A phenylalanine within reach on a β-strand, with hydrophobic neighbours and a rim of charged side chains, is the most distinctive feature of this site on the DNA repair protein RecO from an Acidobacteriota bacterium. The binder is a small helical protein of 65 residues. Every structure, gain and loss described here is a computational estimate; nothing was measured.

Target, RecO: MPLHDMHAFVLRSFTLKEADKICVLLTREAGQVRGVAKGARRLRSRFGASLEPFTEVQITYYQNESKELVALSSCEIVQSNFAAGISSERLGVIHYLTELLIEFTPAHEPNERVYRLVTATVETLKVADDAQLVALTRYFEVWLLKLAGFLADMKSCGDCSRAFTESETIWLDNEGQPHCRTCCDGAGDALVAVTRQTLQAMLKQAPQNFLTTNPDAVALQSLGGITIRLIHRALERAPKSYELLTRLRPVATN
Starting binder: GPSLYDRLKRALRRGASDEEIRRIIEEMIGRDPEDAEALYKLLLEDGTYDKDKFRAIYEDVRAAF

Predicted complex (target, then binder):
């Protein structure tokens, strides 16, 4: 059996029995990997003692075809990105973003664009202040939905194919498809011009650069209502962590 | 095709019958009981379905082995 050796982000880790760990990892080369590290709590030279979400690790593992979980041989910390002293709000954001990754990344299916999104987001989280967490969370949601195929392009009406003007309000249905007012009679989630501009700005630049534009708070709130509805539809439920994020949840708009 | 973990996760989330859930758990445990315990731990952390019902079914199937 070949030994796999690659860089990854920790999404979750759990203790199992007295000495073992279960790890859920996002790898660059193998996608999402779930593994068991037998005796990991006793083999601290090979396994990091604290594997918080978004910790960067170098892993080695074997995959046995008869097992669902890989056998982790080592999981060494490269970078502990979010050490002691982070606020509960930032920890809540980190847990939410990693839950989304678990839900939207298939096991054993590498996705370079998702891996780059995570890399850039983790680097941006390190430097973003608490006031910027809403914008960063919306950025991540939008990109993850787009990369997972749940966010249509916003160039033309899904009904009549007319190209939208830059300033017109467009309307998203429950499937994330855009419509002009004439075709939908105002049904769905309205994206007014500033909200469309904010969405376009997210899609054209890296997350740290997007944050420097000081995006409009009302536009971010509107996008948050849209993203959670699309996430709910994609997962057929709300994410578990979402209910704990009181500051990031949009107010009701209907 | 989809892994046993993914099949069980989807069945739990859509509210499949106890009989369907039981059959997947039987296959998991029968294939590798240590692997099944790790997958069980992962599924309990999910939190998007009735954990108590899932736990009861899992423990009942495990006891039969």
């Amino acid at each position: 059996m070949p030994l796999h050796d690659m860089h990854a982000f920790v999404l979750r880790s759990f203790t199992l029995k007295e000495a073992d760990k279960i790890c859920v990892l996002l790898t660059r080369e193998a996608g999402q990997v779930r593994g068991v590290a037998k005796g990991a709590r006793r083999l601290r030279s090979r396994f990091g003692a604290s594997l918080e979400p978004f910790t960067e690790v170098q892993i080695t593992y074997y995959q046995n075809e008869s097992k669902e979980l890989v056998a982790l041989s080592s999981c060494e910390i490269v970078q502990s990105n979010f050490a002691a002293g982070i606020s509960s709000e930032r920890l809540g954001v980190i847990h939410y973003l990693t839950e989304l990754l678990i839900e939207f990344t298939p096991a054993h299916e590498p996705n370079e664009r998702v891996y780059r999104l995570v890399t850039a987001t983790v680097e941006t989280l390190k430097v973003a202040d608490d006031a910027q967490l809403v914008a960063l969370t919306r950025y991540f949601e939008v990109w993850l939905l787009k990369l997972a195929g749940f966010l249509a392009d916003m160039k033309s009406c899904g009904d009549c194919s007319r190209a939208f003007t830059e300033s017109e309000t467009i309307w998203l249905d429950n499937e994330g498809q855009p419509h002009c007012r004439t075709c939908c009679d105002g049904a769905g989630d309205a994206l007014v011009a500033v909200t469309r501009q904010t969405l376009q700005a997210m899609l054209k630049q890296a997350p740290q650069n997007f944050l420097t534009t000081n995006p409009d708070a009302v536009a971010l709130q509107s996008l948050g209502g849209i993203t959670i509805r699309l996430i709910h539809r994609a997962l057929e439920r709300a994410p578990k962590s979402y209910e704990l994020l009181t500051r990031l949840r949009p107010v009701a708009t209907n | 095709g989809p892994s046993l973990y993914d099949r069980l996760k989807r069945a739990l989330r859509r509210g499949a019958s106890d009989e369907e859930i039981r059959r997947i758990i039987e296959e998991m445990i029968g294939r590798d009981p240590e692997d099944a315990e790790a997958l069980y731990k992962l599924l309990l952390e999910d939190g998007t379905y009735d954990k108590d019902k899932f736990r009861a079914i899992y423990e009942d199937v495990r006891a039969a082995f």

The phenylalanine is F14. Beside it on the strands lie L16, I22 and V24, with the positive R34 close by. One edge is a loop, E65 to L69, where acidic E68 sits next to basic K67. The other edge carries acidic E103 on a helix and basic R237 and K240 near the chain's end. The starting binder lays its third helix (residues 34 to 46) over the strands and the loop, while K9 and R13 on its first helix pair with E103. Each variant below is built on the current lead, meaning the best design so far.

## Variant 1: Y5F, K9R, E45L

Three mutations were made to the starting design. On helix 1, Y5 laid its ring against the target's R34 while its backbone hydrogen-bonded to E68, and K9 formed a salt bridge with E103. On helix 3, E45 rested on F14, with a backbone hydrogen bond to K240.

The predicted affinity conferred by Y5F, K9R and E45L trailed that of the current lead by a wide margin. F5 kept R34, R9 kept E103 and L45 kept F14, but both backbone hydrogen bonds were gone and the binder had moved. R9 also sat near R34, where two positive charges would be expected to repel.

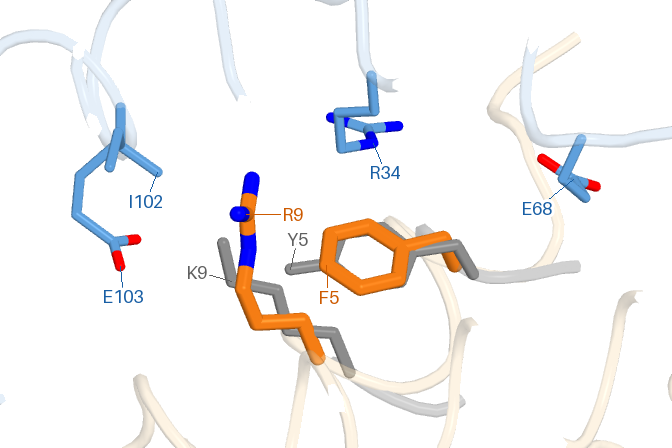
Y5F and K9R beside the target's R34, E68, I102 and E103, with the old side chains in gray, the new ones in orange and the target in blue. Throughout, dashed lines are the polar contacts of just the one model drawn; a bond that most other predictions lack is treated as absent in the text.

## Variant 2: D46Q, K51P

D46, near the end of helix 3, lay close to the target's E103, negative facing negative. K51, on helix 4, had no lasting contact with the target.

Of the two, the better predicted binder was the variant, so D46Q and K51P were carried forward. Q46 now made a backbone hydrogen bond to R237, P51 still touched nothing, and T48 lost its contact with R237. Removing a negative charge from beside E103 probably helped, though the two mutations were not tested apart.

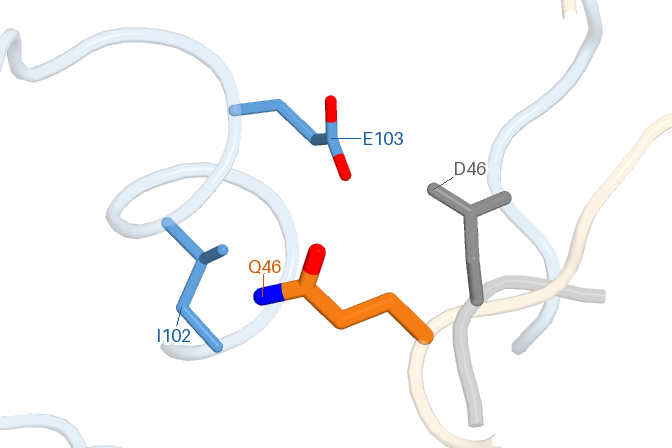
D46Q beside the target's I102 and E103.

## Variant 3: A38G, L39F, K41A, Q46L

All four mutations fell on helix 3. A38 grazed L16, I22, V36 and L69 on the target; L39 lay against E68 and L69; K41 rested on L16; and Q46 held R237 through its backbone.

In a word, the prediction for this set was "worse". G38 kept only light contact with I22 and L69, F39 reached E68 but no longer L69, and A41 stayed on L16. L46 turned to R12 and I102, and the backbone bonds from positions 45 and 46 disappeared. Leucine's greasy side chain may suit this partly charged edge poorly, but the set cannot single it out.

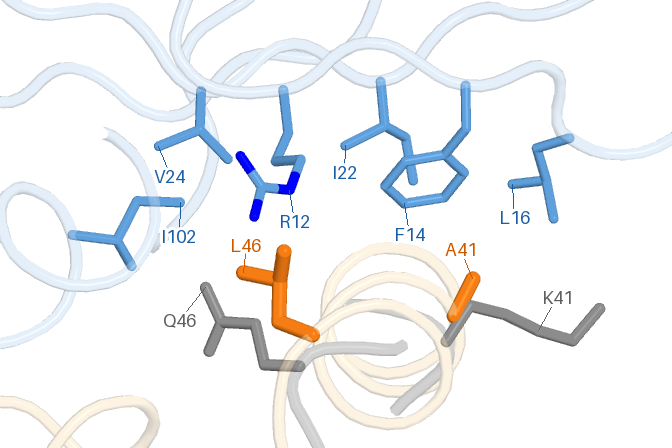
K41A and Q46L near the target's R12, F14, L16, I22, V24 and I102.

## Variant 4: P2L, D6E, L42M, K53R

L42 was the buried member of this group, sitting on the target's F14, I22 and R34 from helix 3. P2, D6 and K53 had no steady partner on the target.

Against the current lead, this combination was predicted to lose on binding. M42 held the same three residues, and E6 even gained a salt bridge with R34, while positions 2 and 53 stayed clear of the target. The contacts therefore do not explain the loss.

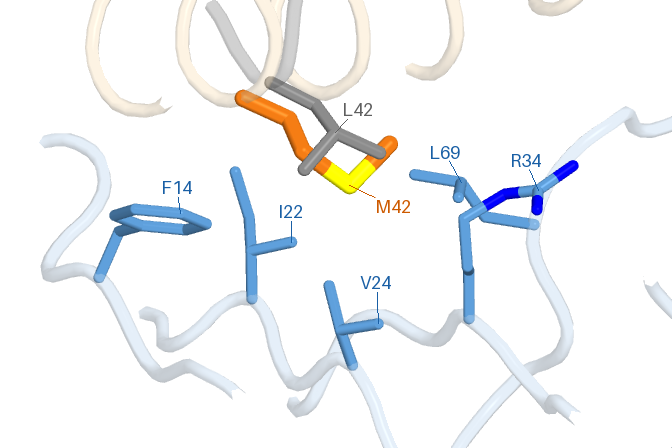
L42M among the target's F14, I22, V24, R34 and L69.

## Variant 5: L42M, Q46D

Here L42M returned, again replacing a leucine that covered F14, I22 and R34. Q46D restored the starting aspartate in place of the glutamine whose backbone bonded to the target's R237.

The predicted affinity conferred by L42M and Q46D trailed that of the current lead. M42 again kept all its partners, and D35, A38 and K41 picked up small hydrophobic contacts. D46, however, was back beside E103 without the R237 bond, and repulsion between the two acids is the likelier cause.

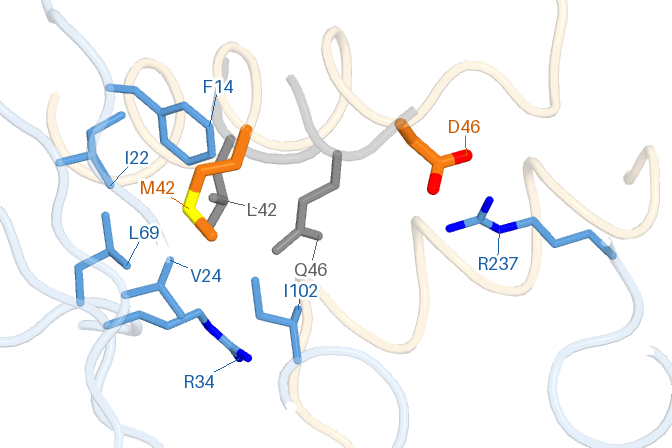
L42M and Q46D near the target's F14, I22, V24, R34, L69, I102 and R237.

## Variant 6: S3T, K41E, E45Q

S3, in the loop before helix 1, hydrogen-bonded to the target's E68. On helix 3, K41 rested on L16, and E45 covered F14 while its backbone bonded to K240.

Of the two, the better predicted binder was again the variant, and S3T, K41E and E45Q joined the lead. T3 now touched E68 without the hydrogen bond, E41 stayed on L16, and Q45 stayed on F14 without the K240 bond. Elsewhere, D32 bonded to S66 and E34 paired with K67, though D35 drew away from E68. A negative residue at 41 may suit a surface rich in lysine and arginine, but the three changes came together.

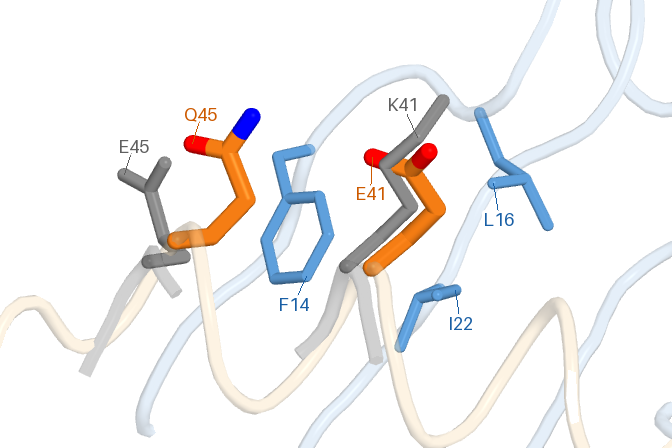
K41E and E45Q over the target's F14, L16 and I22.

## Variant 7: D35G, L39F, Q45N, T48I

D35, at the start of helix 3, lay along the target's K67, its side chain hydrogen-bonded to the backbone of E68 and L69. L39 covered E68 and L69, Q45 sat on F14, and T48 touched R237.

In a word, this set was predicted to be "worse". G35 merely brushed L69, N45 lost F14, and I48 only grazed K240, although F39 added R34 to its partners. The binder shifted, and D32 and E34 both lost their salt bridges with K67. Glycine has no side chain with which to replace D35's hydrogen bonds, a likely part of the cost.

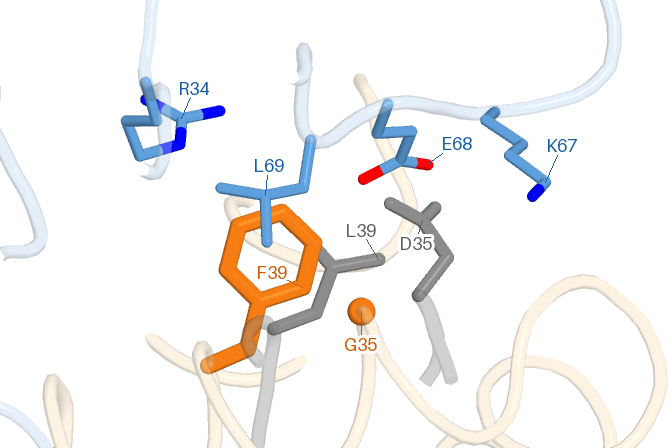
D35G and L39F beside the target's R34, K67, E68 and L69.

## Variant 8: R31K, D32Q

These neighbours face the target's charged loop. R31's side chain bonded to the backbone of E65 and S66 and formed a salt bridge with E68. D32 bonded to S66 and paired with K67.

Against the current lead, this pair was predicted to lose heavily on binding. K31 had no lasting contact. Q32 moved to E68, gaining hydrogen bonds there but giving up K67, and D35 and E34 lost some of their own links. Glutamine is neutral, so it could not replace the salt bridge with K67.

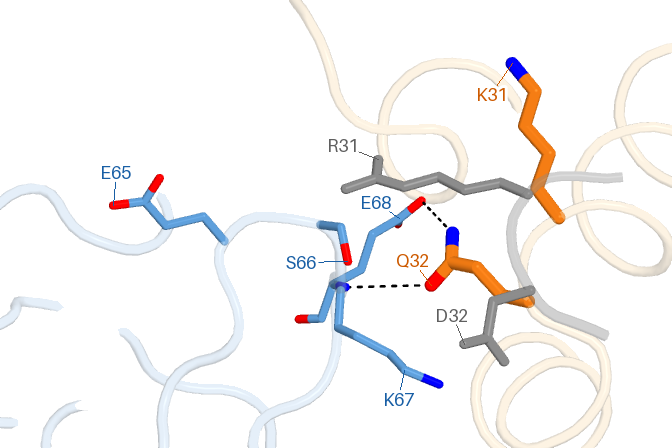
R31K and D32Q at the target's E65, S66, K67 and E68.

## Variant 9: Y5R, R31K, L39V

Y5 still had its ring on the target's R34 and its backbone bonded to E68. R31 held E65, S66 and E68 as before, and L39 covered E68 and L69.

The predicted affinity conferred by Y5R, R31K and L39V trailed far behind that of the current lead. R5 lay against R34 and E68, K31 only skimmed S66, and the smaller V39 let go of L69. T3 gained a hydrogen bond to E68, while D32 lost the one to S66. Placing one arginine against another probably cost binding, since like charges repel.

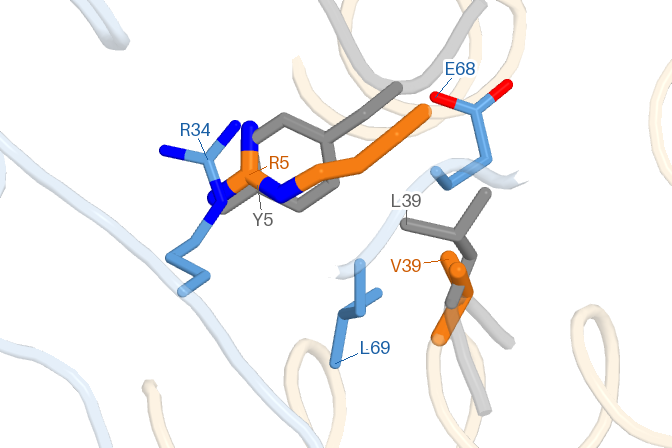
Y5R and L39V near the target's R34, E68 and L69.

## Variant 10: R31Y, D35L, Q46S

R31 and D35 both gripped the target's loop, R31 through E65, S66 and E68, and D35 through K67 and the backbone of E68 and L69. Q46 made only light contact with V24, I102 and K240.

Of the two, the current lead was predicted to be much the better binder. Y31 rested on S66, L35 covered E68 and L69, and S46 grazed E103. The unedited D32 also lost its hold on S66 and K67. Neither tyrosine nor leucine carries a charge, so the salt bridge from R31 to E68 could not be replaced.

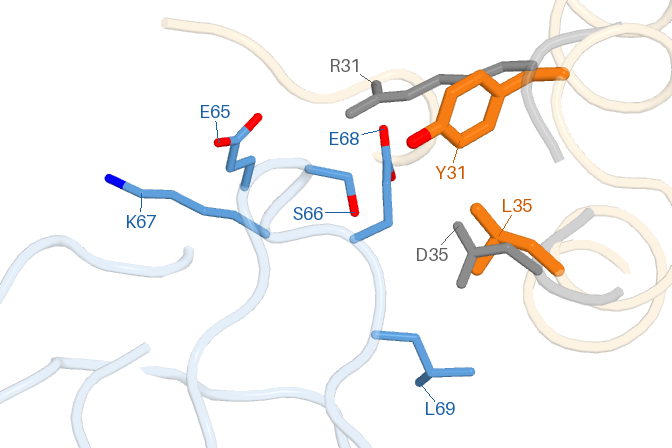
R31Y and D35L at the target's E65, S66, K67, E68 and L69.

## Variant 11: T3N, E34W, A38L

T3 touched the target's E68, E34 formed salt bridges with K38 and K67, and A38 lay lightly against L16, I22, V36 and L69.

In a word, the prediction was "worse", and by a large margin. No trustworthy arrangement of the complex emerged, so the new contacts cannot be read. One plausible contributor is the loss of E34's negative charge between two lysines, which tryptophan cannot supply.

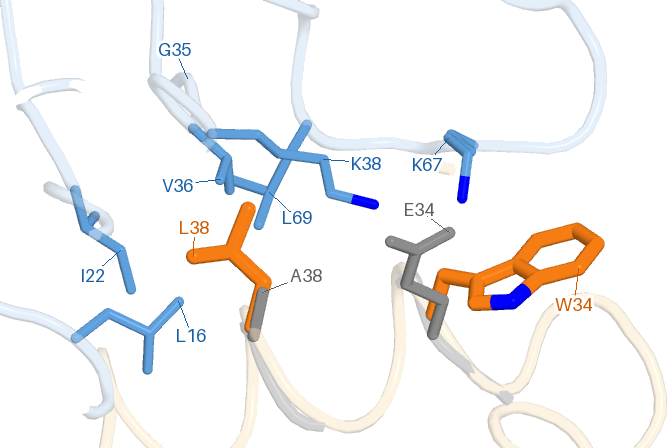
E34W and A38L, laid onto the earlier design's pose, near the target's L16, I22, G35, V36, K38, K67 and L69.

## Variant 12: D35Y, Q45I, T48D

D35 held K67 and the backbone of E68 and L69 on the target. Q45 sat on F14, and T48 touched R237.

Against the current lead, this set was predicted to lose heavily on binding. Y35 spread over V36, K67 and L69, and I45 stayed on F14. D48 even gained a salt bridge with R237, yet the result was still poor. The likeliest cost is at position 35, where the larger tyrosine did not recover the aspartate's hydrogen bonds to the loop.

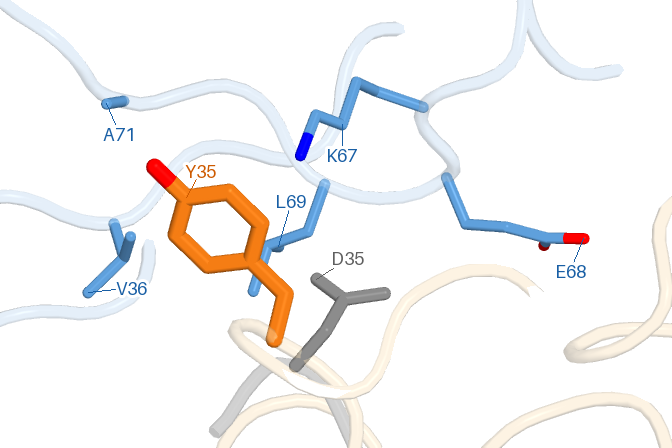
D35Y beside the target's V36, K67, E68, L69 and A71.

## Variant 13: E34I, D35N, E37M, L39I

E34 paired with the target's K38 and K67, D35 held K67 and the loop backbone, E37 came near K17, and L39 covered E68 and L69.

The predicted affinity conferred by these four mutations trailed that of the current lead by a wide margin. Again the modelled complex was too uncertain to show what replaced the old contacts. The set removed three negative charges from a stretch facing lysines, which probably weakened the attraction.

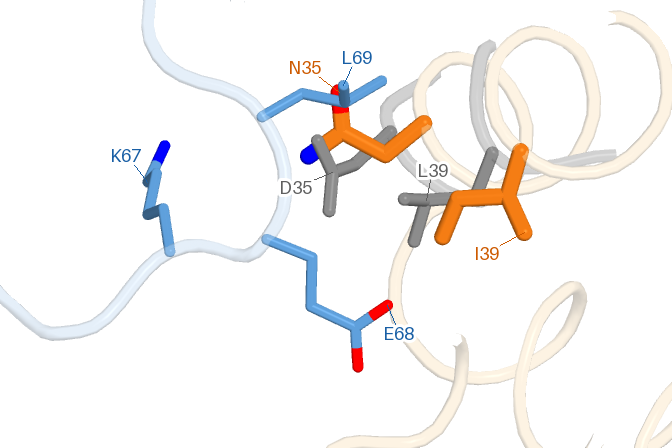
D35N and L39I near the target's K67, E68 and L69.

## Variant 14: Y5R, E34D, D35H, T48Q

Y5 lay on the target's R34, E34 paired with K38 and K67, D35 held K67 and the loop backbone, and T48 touched R237.

Of the two, the current lead was predicted to be far the better binder. The variant's placement on the target was unreliable, so no new contacts can be described. Y5R again put a positive charge where R34 waits, a likely handicap, though E34D, D35H and T48Q may have contributed.

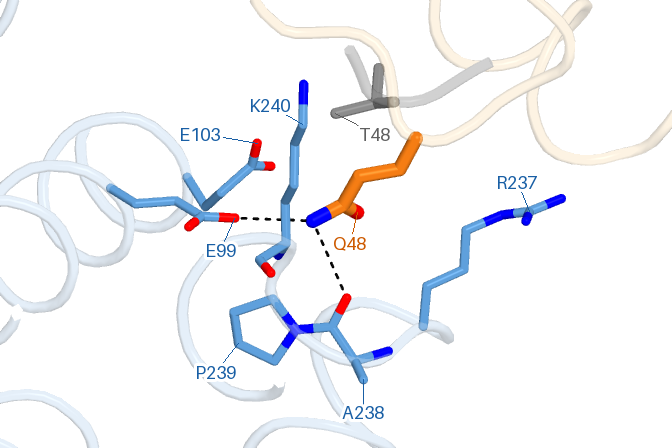
T48Q near the target's E99, E103, R237, A238, P239 and K240.

## Variant 15: L12K, I21V, E37D, L42M

L12 and I21 had no steady contact with the target, and E37 only skimmed K17. L42 covered F14, I22 and R34.

In a word, this set was predicted to be "better", and all four mutations were carried forward. M42 kept the leucine's partners, while positions 12, 21 and 37 touched nothing lasting. Elsewhere R14 reached E236, A38 settled on L16, and Q45's side chain bonded to the backbone of T15; L4 lost its packing against E68. The edited residues' own contacts do not explain the gain, and L42M had already appeared in two losing sets.

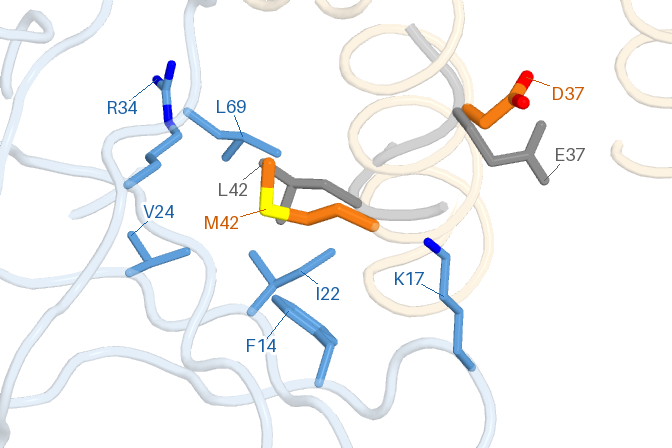
E37D and L42M near the target's F14, K17, I22, V24, R34 and L69.

## Variant 16: D35Y, Q46D, F54L

D35 still held K67 and the backbone of E68 and L69 on the target. Q46 now sat on F14, and F54, on helix 4, touched nothing.

Against the current lead, this set was predicted to lose heavily on binding. Y35 covered V36, K67 and L69, D46 stayed on F14, and L54 remained clear of the target. R14 lost E236, and R31 lost its bonds to the backbone of E65 and S66. As before, tyrosine at 35 did not restore the aspartate's polar links, a probable part of the loss.

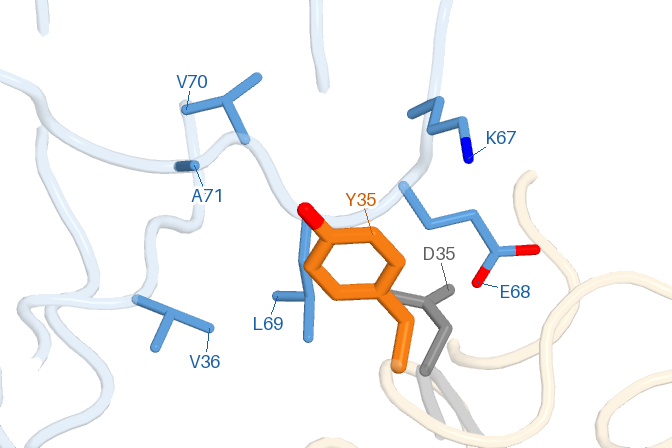
D35Y beside the target's V36, K67, E68, L69, V70 and A71.

## Variant 17: L4M, R14H

L4 held the target's E68 through its backbone, and R14 lay along E236 in a salt bridge.

The predicted affinity conferred by L4M and R14H trailed far behind that of the current lead. M4 kept the backbone bond and H14 still touched E236, but the salt bridge was lost. The binder shifted, R31 lost its pairing with E68, and R13 and Y49 came away from R237. Histidine is mostly uncharged at neutral pH, so it is probably a weaker partner for E236.

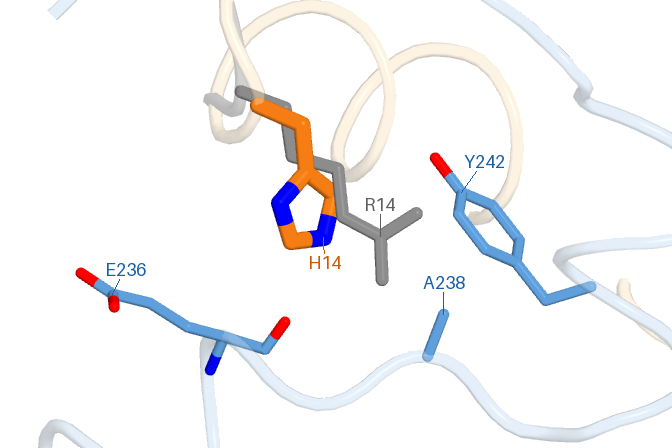
R14H near the target's E236, A238 and Y242, with the old binder laid onto the new pose.

## What this target wants

The lead after variant 15 remained the overall best, and it was predicted to bind far better than the starting design. It carries S3T, L12K, I21V, E37D, K41E, L42M, E45Q, D46Q and K51P.

Final binder: GPTLYDRLKRAKRRGASDEEVRRIIEEMIGRDPEDADALYEMLLQQGTYDPDKFRAIYEDVRAAF

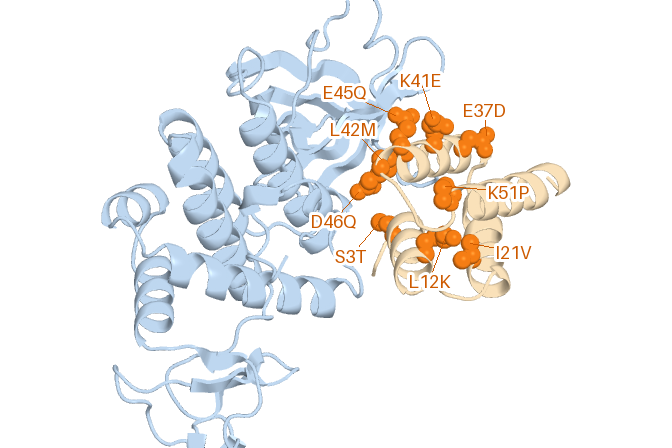
The whole final complex, target in pale blue and binder in pale orange, with side chains that differ from the start shown as orange spheres.

The predictions favor a binder that answers the loop from E65 to L69 with matched charges. That means arginine at 31 for E68 and the nearby backbone, and acids at 32, 34 and 35 for K67 and the backbone of E68 and L69. Every replacement tried at these four positions lost, though always in company. Even lysine at 31 and aspartate at 34 were in losing sets, so charge alone may not be enough.

Over F14, L16 and I22, the predictions favor a flexible hydrophobic residue at 42, where leucine and methionine made the same contacts, and glutamine at 45. Leucine at 39 and small alanine at 38 were never bettered. Glutamine at 46 looks safer than aspartate, which sits near E103 or, in the later pose, on F14.

On helix 1, an aromatic residue at 5 suits R34, while arginine there appeared only in heavy losses. Basic residues at 9 and 13 answer E103, and arginine at 14 answers E236. Above all, avoid placing like charges together or giving up the polar grip on the loop for bulk or grease. Because most mutations were tested in groups, these are leanings, not proofs.